An aspartate sits among the largely nonpolar side chains of one surface patch on the target, a DUF6879 domain-containing protein from Actinomadura. A 63-residue minibinder lays its first helix across this patch. Every structure and binding outcome described here is computed, not measured.

The target sequence is MARLSPDEFAARFRGAFAQSAYRLEQFDHYVASNEVEPFRIFLSGRQPDATWREPWKAFVESVLAEGRTMARVHVVTEPLTDYAAFEITCVYPANVEAGEDVRILPRHAAAGLDLPAKDYWLLDSARVAVMDYDADGNWLSVDVTDEPDIVEHSCRARDTAMAAATPLNTYLAQIKESTEELGHGRPHRRAS

The starting binder is NSEEDMTEEQKEQYELIRIYAYIIRARMQRAAGKDGSDPKEYERYKKQFRELLEMLRELEEEA

Predicted complex (target, then binder):
Amino acid sequence: MARLSPDEFAARFRGAFAQSAYRLEQFDHYVASNEVEPFRIFLSGRQPDATWREPWKAFVESVLAEGRTMARVHVVTEPLTDYAAFEITCVYPANVEAGEDVRILPRHAAAGLDLPAKDYWLLDSARVAVMDYDADGNWLSVDVTDEPDIVEHSCRARDTAMAAATPLNTYLAQIKESTEELGHGRPHRRAS
Amino acid sequence: NSEEDMTEEQKEQYELIRIYAYIIRARMQRAAGKDGSDPKEYERYKKQFRELLEMLRELEEEA
Repeated sequence: MARLSPDEFAARFRGAFAQSAYRLEQFDHYVASNEVEPFRIFLSGRQPDATWREPWKAFVESVLAEGRTMARVHVVTEPLTDYAAFEITCVYPANVEAGEDVRILPRHAAAGLDLPAKDYWLLDSARVAVMDYDADGNWLSVDVTDEPDIVEHSCRARDTAMAAATPLNTYLAQIKESTEELGHGRPHRRAS
Repeated sequence: NSEEDMTEEQKEQYELIRIYAYIIRARMQRAAGKDGSDPKEYERYKKQFRELLEMLRELEEEA
């Protein structure tokens, strides 16, 4: 098991897989320096400029052009936190445009799926980069391992999470359909 | 007042506000739920919700 800093892992990420990369994200908030200003704009109810997404889009497009795949499941609490709302509206759409398979999994639906406690990247279904965050959502380090039990669990968890999760555009469409009921607060009428 | 009169940028703004308003409404409903656990949070979310609806109206008028 090799421990890397966030900068070391990020610099090596393109070369860390030849076929596939899968990410599990399980927190309702992360701290990322490139998200600070866009998130602040989102919180004011305004659309942030999308230019800051172009590096990730270009990265995803380039690895897909080589025949590789990328996928992601984000486990979220509902009602969504502000951060999760920002991710699905201002961040993840660019991922999907570039060809990343992004899916949303409500935490209540995740509860019985035996997911690992920590976030991770699964690389070529054969190596696991276990992400370590502090309580505030700051990325501290990554432990890379090919230990068979960890890899096997991570593959099972990916398959289970992917099967249970909703593709981003479907999740957004369900929210948009629900917004047509805004302004009609009907009391529940029970028992006829 | 149709969304189809908006530019692509205005449509993106409109959809973002609709989604966020839905999320704020869901939080408001939870704060007002069976246990009624946080009247300050309810009023805060209610204020946010009204502001988001006003922003939607303003975007419709700009189109």

The aspartate is the target's D82, and the site also takes in its stretches F42 to Q47, P79 to C90 and I175 to L182. Each mutant is made from the best binder so far, called the parent, and compared with it.

True or false: would I19L cost the binder some of its binding? True, it is predicted to bind less well. In the parent, I19 on the first helix rests against the target's T89, I175 and K176, whereas the mutant cannot be placed reliably. Leucine is the same size but branches farther from the backbone, so shape probably matters here.

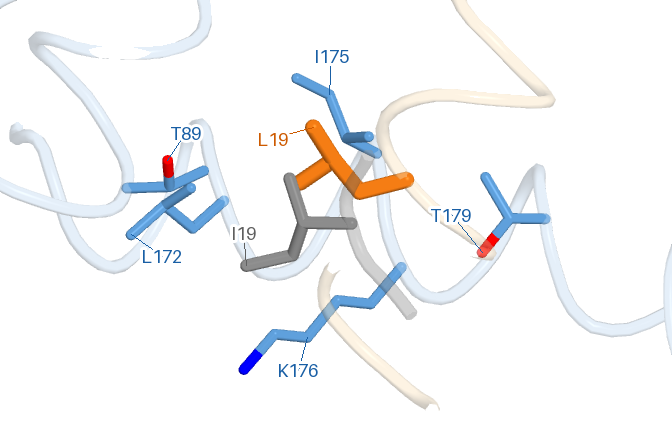
Binder substitution I19L is shown with the old side chain gray, the new one orange, and target residues T89, L172, I175, K176 and T179 blue. Each close-up shows one of several predicted models, with close polar atoms joined by dashes; a bond that most other predictions lack is treated as absent in the text.

Would L16E with R18G hurt how the binder sticks? Yes, the pair is predicted to hurt badly. The parent's L16 meets the target's F42, Q47 and T89, and its R18 hydrogen-bonds to the target's T179. The mutant finds no convincing fit. A charge in a greasy spot, a lost hydrogen bond or a helix loosened by glycine could each contribute.

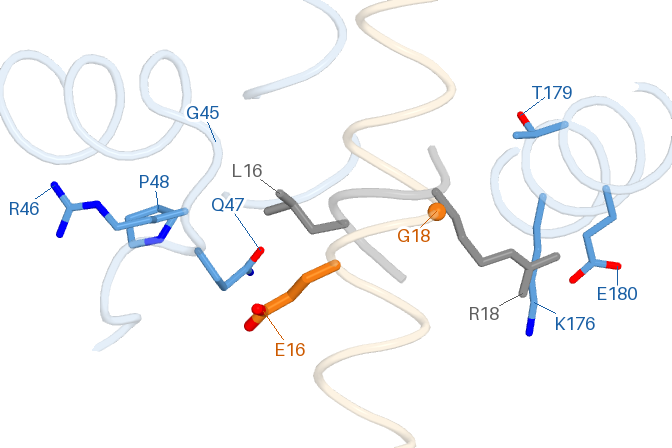
L16E and R18G appear with target residues G45 to P48, K176, T179 and E180.

Would the A32G mutant bind less well than the parent? No, it is expected to bind about as well. Neither alanine nor glycine makes lasting contact with the target from this spot late in the first helix. The substitution is not kept.

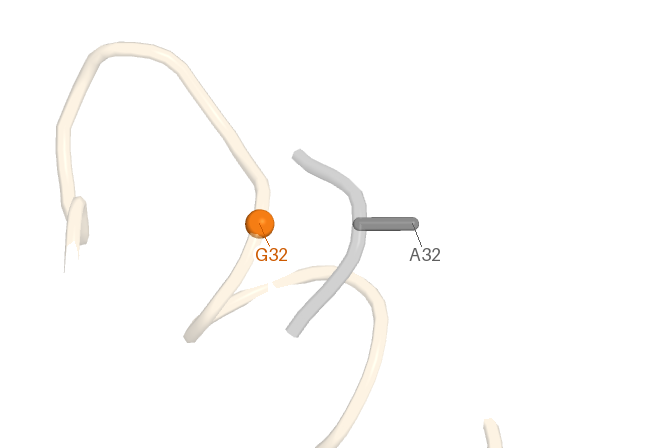
A32G is shown with no target residue near enough to draw.

Does the E12V mutant outperform the parent? No, it is predicted to underperform. The binder's E12 only grazes the target's Q47, yet with valine the binding position becomes uncertain. So faint a contact explains little, though valine's poor fit to helices may play a part.

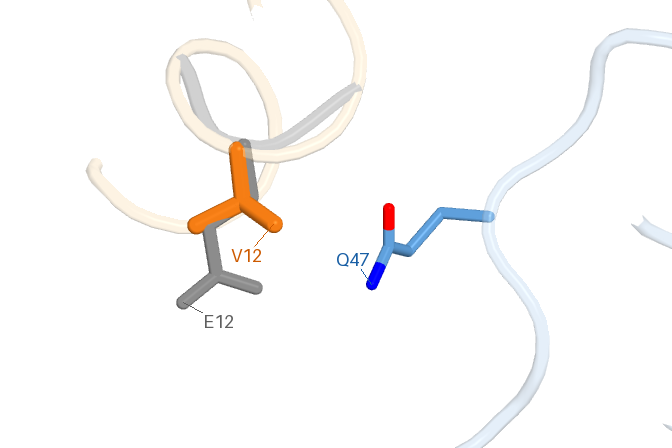
E12V, overlaid on the parent's pose, appears beside the target's Q47.

Is there any binding benefit from Q13Y with I17A? None, the pair is a large predicted liability. The parent's Q13 hydrogen-bonds to the target's backbone at G45 and Q47 and leans on R46, while the binder's I17 brushes that same G45. The mutant has no dependable placement. Tyrosine probably cannot reproduce the amide's bonds, but the smaller alanine may share the blame.

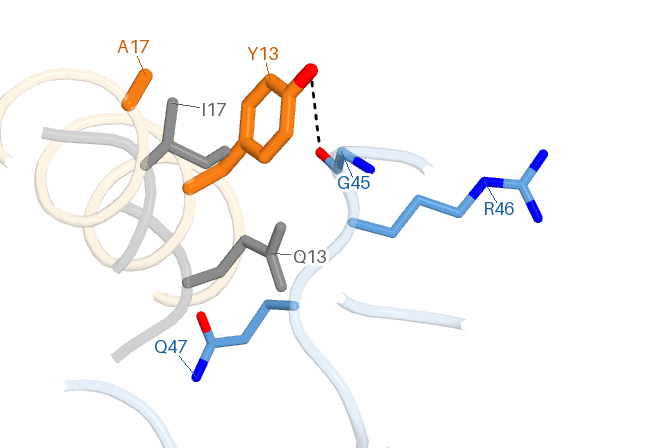
Q13Y and I17A are shown by the target's G45, R46 and Q47.

How does R18F alter the interaction? The modelled interaction is diminished. Phenylalanine still lies against the target's T179 and reaches L182, but cannot make arginine's hydrogen bond to T179. The binder's R30 also loses its bond to the target's E78 backbone. The added nonpolar contact apparently fails to repay the polar losses.

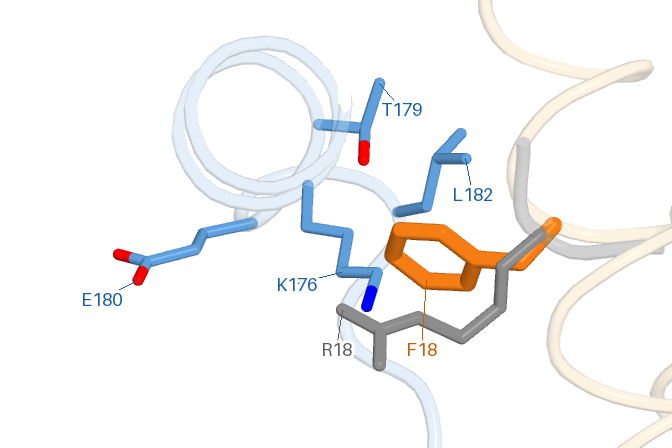
R18F appears with the target's K176, T179, E180 and L182.

True or false: would I23K weaken binding? True, and the predicted loss is large. I23, midway along the contact face, nestles against the target's L80 and A85, and with lysine no clear bound arrangement emerges. Burying a charge against these nonpolar side chains is likely to be costly.

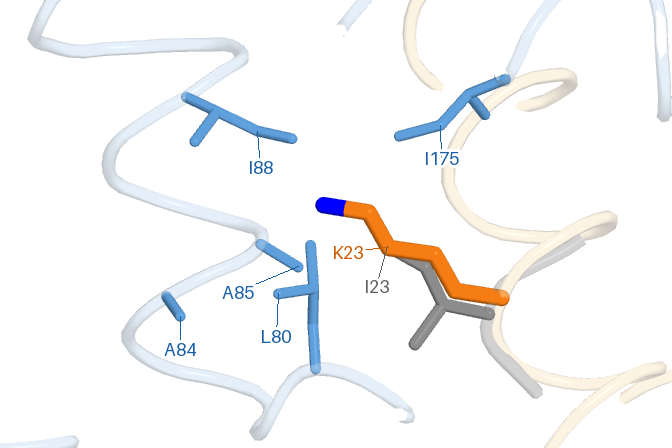
I23K, overlaid on the parent's pose, faces the target's L80, A84, A85, I88 and I175.

Would I23F with F49Y hurt the binder's grip? Yes, it is predicted to. The parent's I23 sits on the target's L80 and A85, and its F49, on the second helix, skims the target's L182. The mutant's placement is unresolved. A ring may be too bulky at position 23, although the new hydroxyl at 49 could also matter.

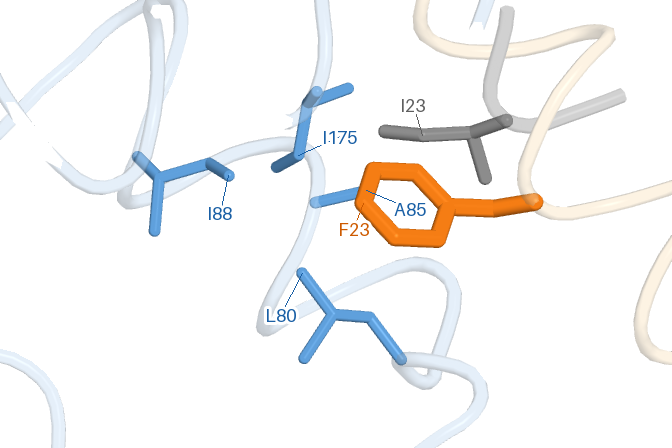
I23F is shown among the target's L80, A85, I88 and I175.

Would the R27Q mutant bind less well than the parent? No, it is predicted to bind better. Arginine touches the target's P79, T81 and D82, bonds to the L80 and T81 backbone, and forms a salt bridge with D82. Glutamine gives up the bridge, stays against P79 and bonds to the P79 and L80 backbone. Elsewhere, the binder's Y20 gains contact with the target's L43, and its R30 loses the E78 bond. The shorter, neutral amide seems to suit this loop, and the mutant becomes the parent.

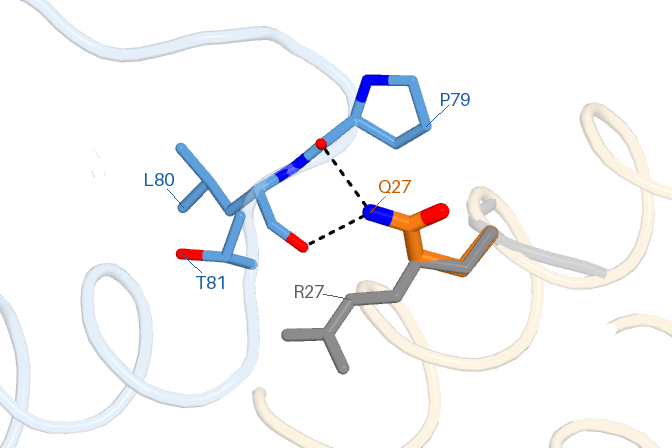
R27Q appears with the target's P79, L80 and T81, the old binder overlaid on the new pose.

Does A32G, made in this new parent, outperform it? No, it is predicted to underperform by a wide margin. The binder's A32 still has no stable target contact, yet the mutant cannot be positioned with confidence. Contacts do not explain why a formerly neutral substitution now costs so much.

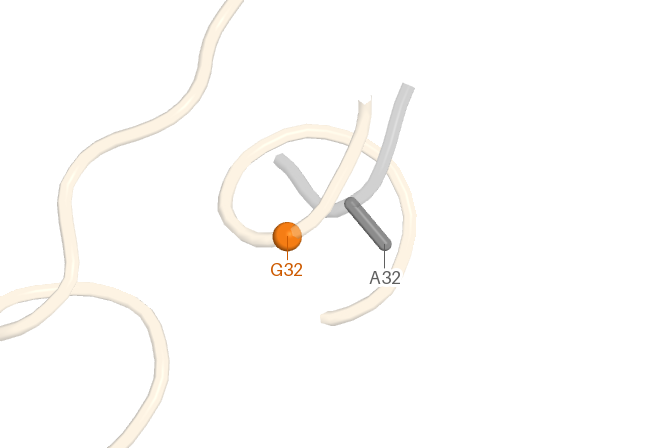
A32G is shown in the Q27 binder, with no target residue within drawing range.

Is there any benefit from L16F? None, it is a predicted liability. Leucine contacts the target's F42, Q47, T89 and C90, and phenylalanine trades T89 for R46. The binder's Y20 gains the target's G45, but its Q13 loses the R46 contact and Q47 bond, and its I19 leaves T89. The larger ring appears to push its neighbors out of place.

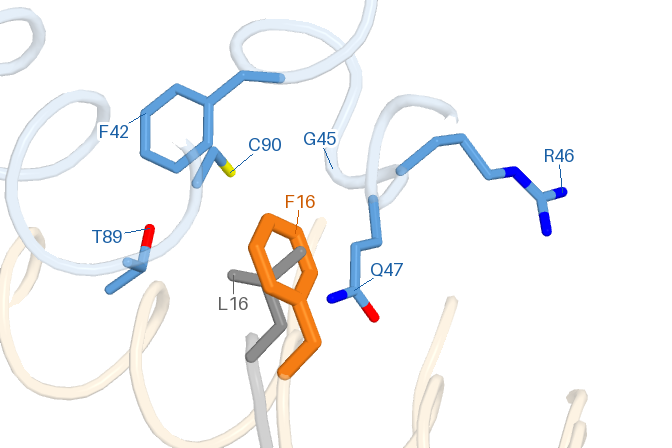
L16F is shown with the target's F42, G45, R46, Q47, T89 and C90.

How does L16V change the interaction? It is computed to weaken it. Valine keeps the target's F42 and T89 but misses Q47 and C90, and the binder's Q13 loses its hold on the target's G45 to Q47 loop. With both larger and smaller side chains faring worse, leucine's dimensions seem well matched to this spot.

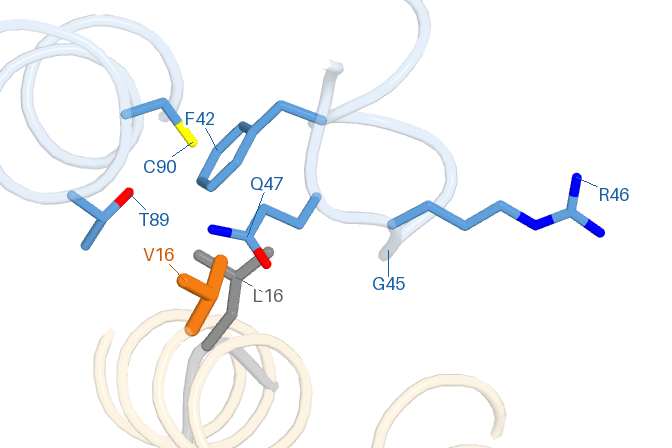
L16V appears among the target's F42, G45, R46, Q47, T89 and C90.

True or false: would R18L with Q27M cost binding? True, a great deal is predicted to be lost. In the parent, R18 bonds to the target's backbone at T179 and L182, and Q27 does so at P79 and L80. Neither replacement side chain can supply those bonds, which may be why the mutant lacks a trustworthy fit. Their separate effects are unknown.

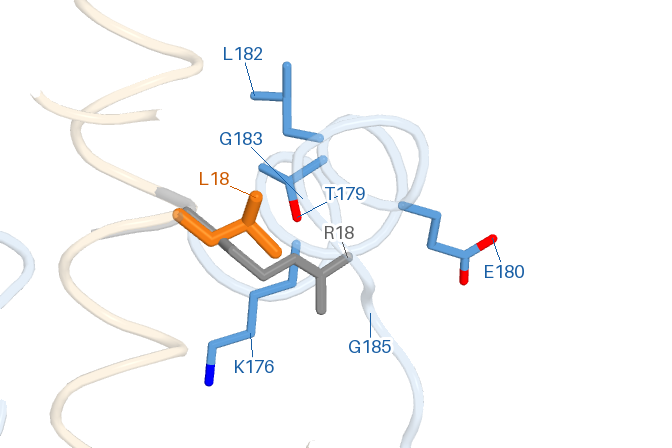
R18L, overlaid on the parent's pose, lies near the target's K176, T179, E180 and L182.

Would K11Y with Y14K hurt how the binder sticks? Yes, the expected harm is severe. The parent's K11 has no regular partner, but its Y14 hydrogen-bonds to the backbone of the target's H184. Where the mutant sits is unclear. Losing that bond is a plausible cause, though neither substitution is tested alone.

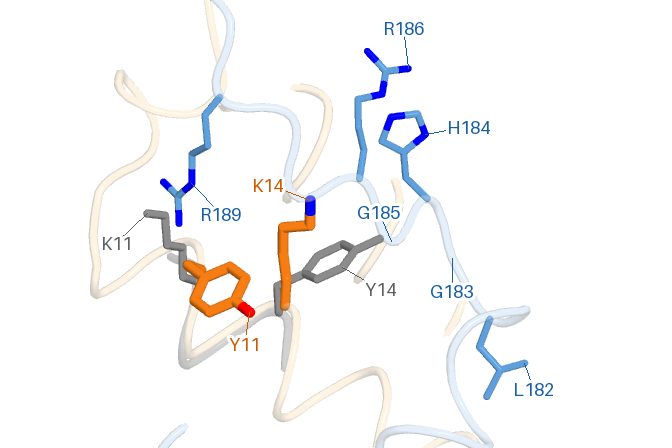
Y14K and K11Y, overlaid on the parent's pose, appear with target residues L182 to R186 and R189.

Would the I17L mutant bind less well than the parent? No, its predicted binding is better. Isoleucine only just reaches the target's G45, whereas leucine settles against it. Glycine leaves the loop backbone exposed, and leucine's forked tip probably covers it more closely. I17L is carried forward.

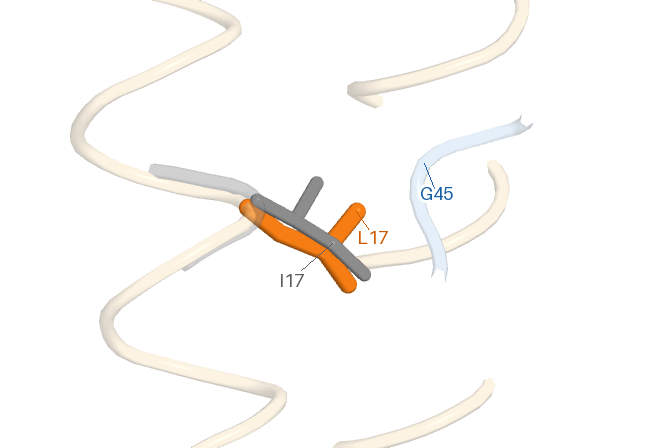
I17L is shown beside the target's G45.

Does the mutant with R25K and M28V outperform the parent? Yes, it is predicted to, and both are kept. The binder's R25 presses on the target's L182, which lysine only brushes, and position 28 has no consistent contact before or after. The binder's Y20 gains the target's A85, while its F49 parts from L182. These shifts do not clearly explain the gain, and neither substitution can be credited alone.

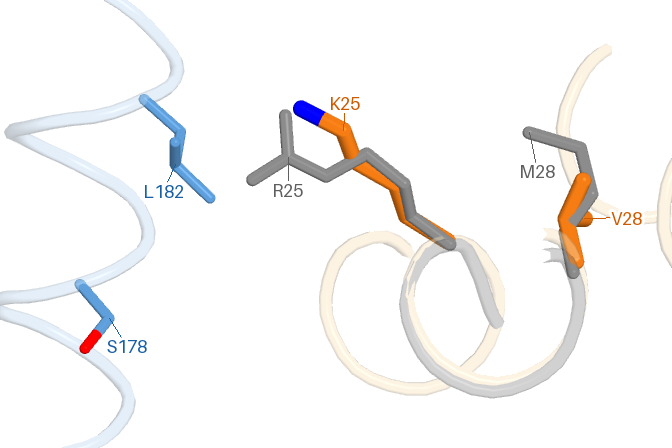
R25K and M28V appear with the target's S178 and L182.

The best design overall carries I17L, R25K, Q27 in place of R27, and M28V. It has a confidently modelled interface and is predicted to bind far better than the start.

Its sequence is NSEEDMTEEQKEQYELLRIYAYIIKAQVQRAAGKDGSDPKEYERYKKQFRELLEMLRELEEEA

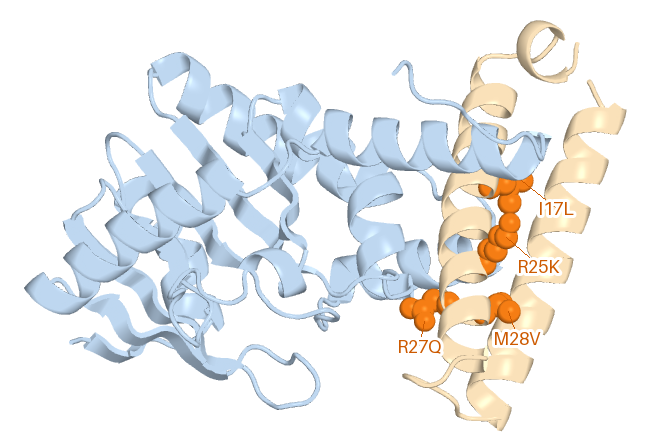
The final complex shows the target in pale blue, the binder in pale orange, and side chains changed from the start as orange spheres.

For this target, the predictions favor a helix with a closely fitted nonpolar stripe: leucine at 16 against the target's F42 and T89, leucine at 17 over G45, isoleucine at 19 against T89 and I175, and isoleucine at 23 against L80 and A85. The binder's Y20 covers the target's F42, L43 and A85, and its Y22 lies along S178, T179 and L182, though neither tyrosine is varied.

Around the stripe, they favor polar side chains that reach the target's backbone: glutamine at 13 for G45 and Q47, arginine at 18 for T179, and glutamine at 27 for P79 and L80. The target's D82 takes a hydrogen bond from the binder's Y20 and a salt bridge from its R44, and appears not to need one from position 27.

The predictions argue against putting charge in the stripe, resizing its side chains, or replacing the hydrogen-bonding residues with greasy ones. They also call for care with valine at 12 and glycine at 32, since even positions with little or no target contact can lower predicted binding.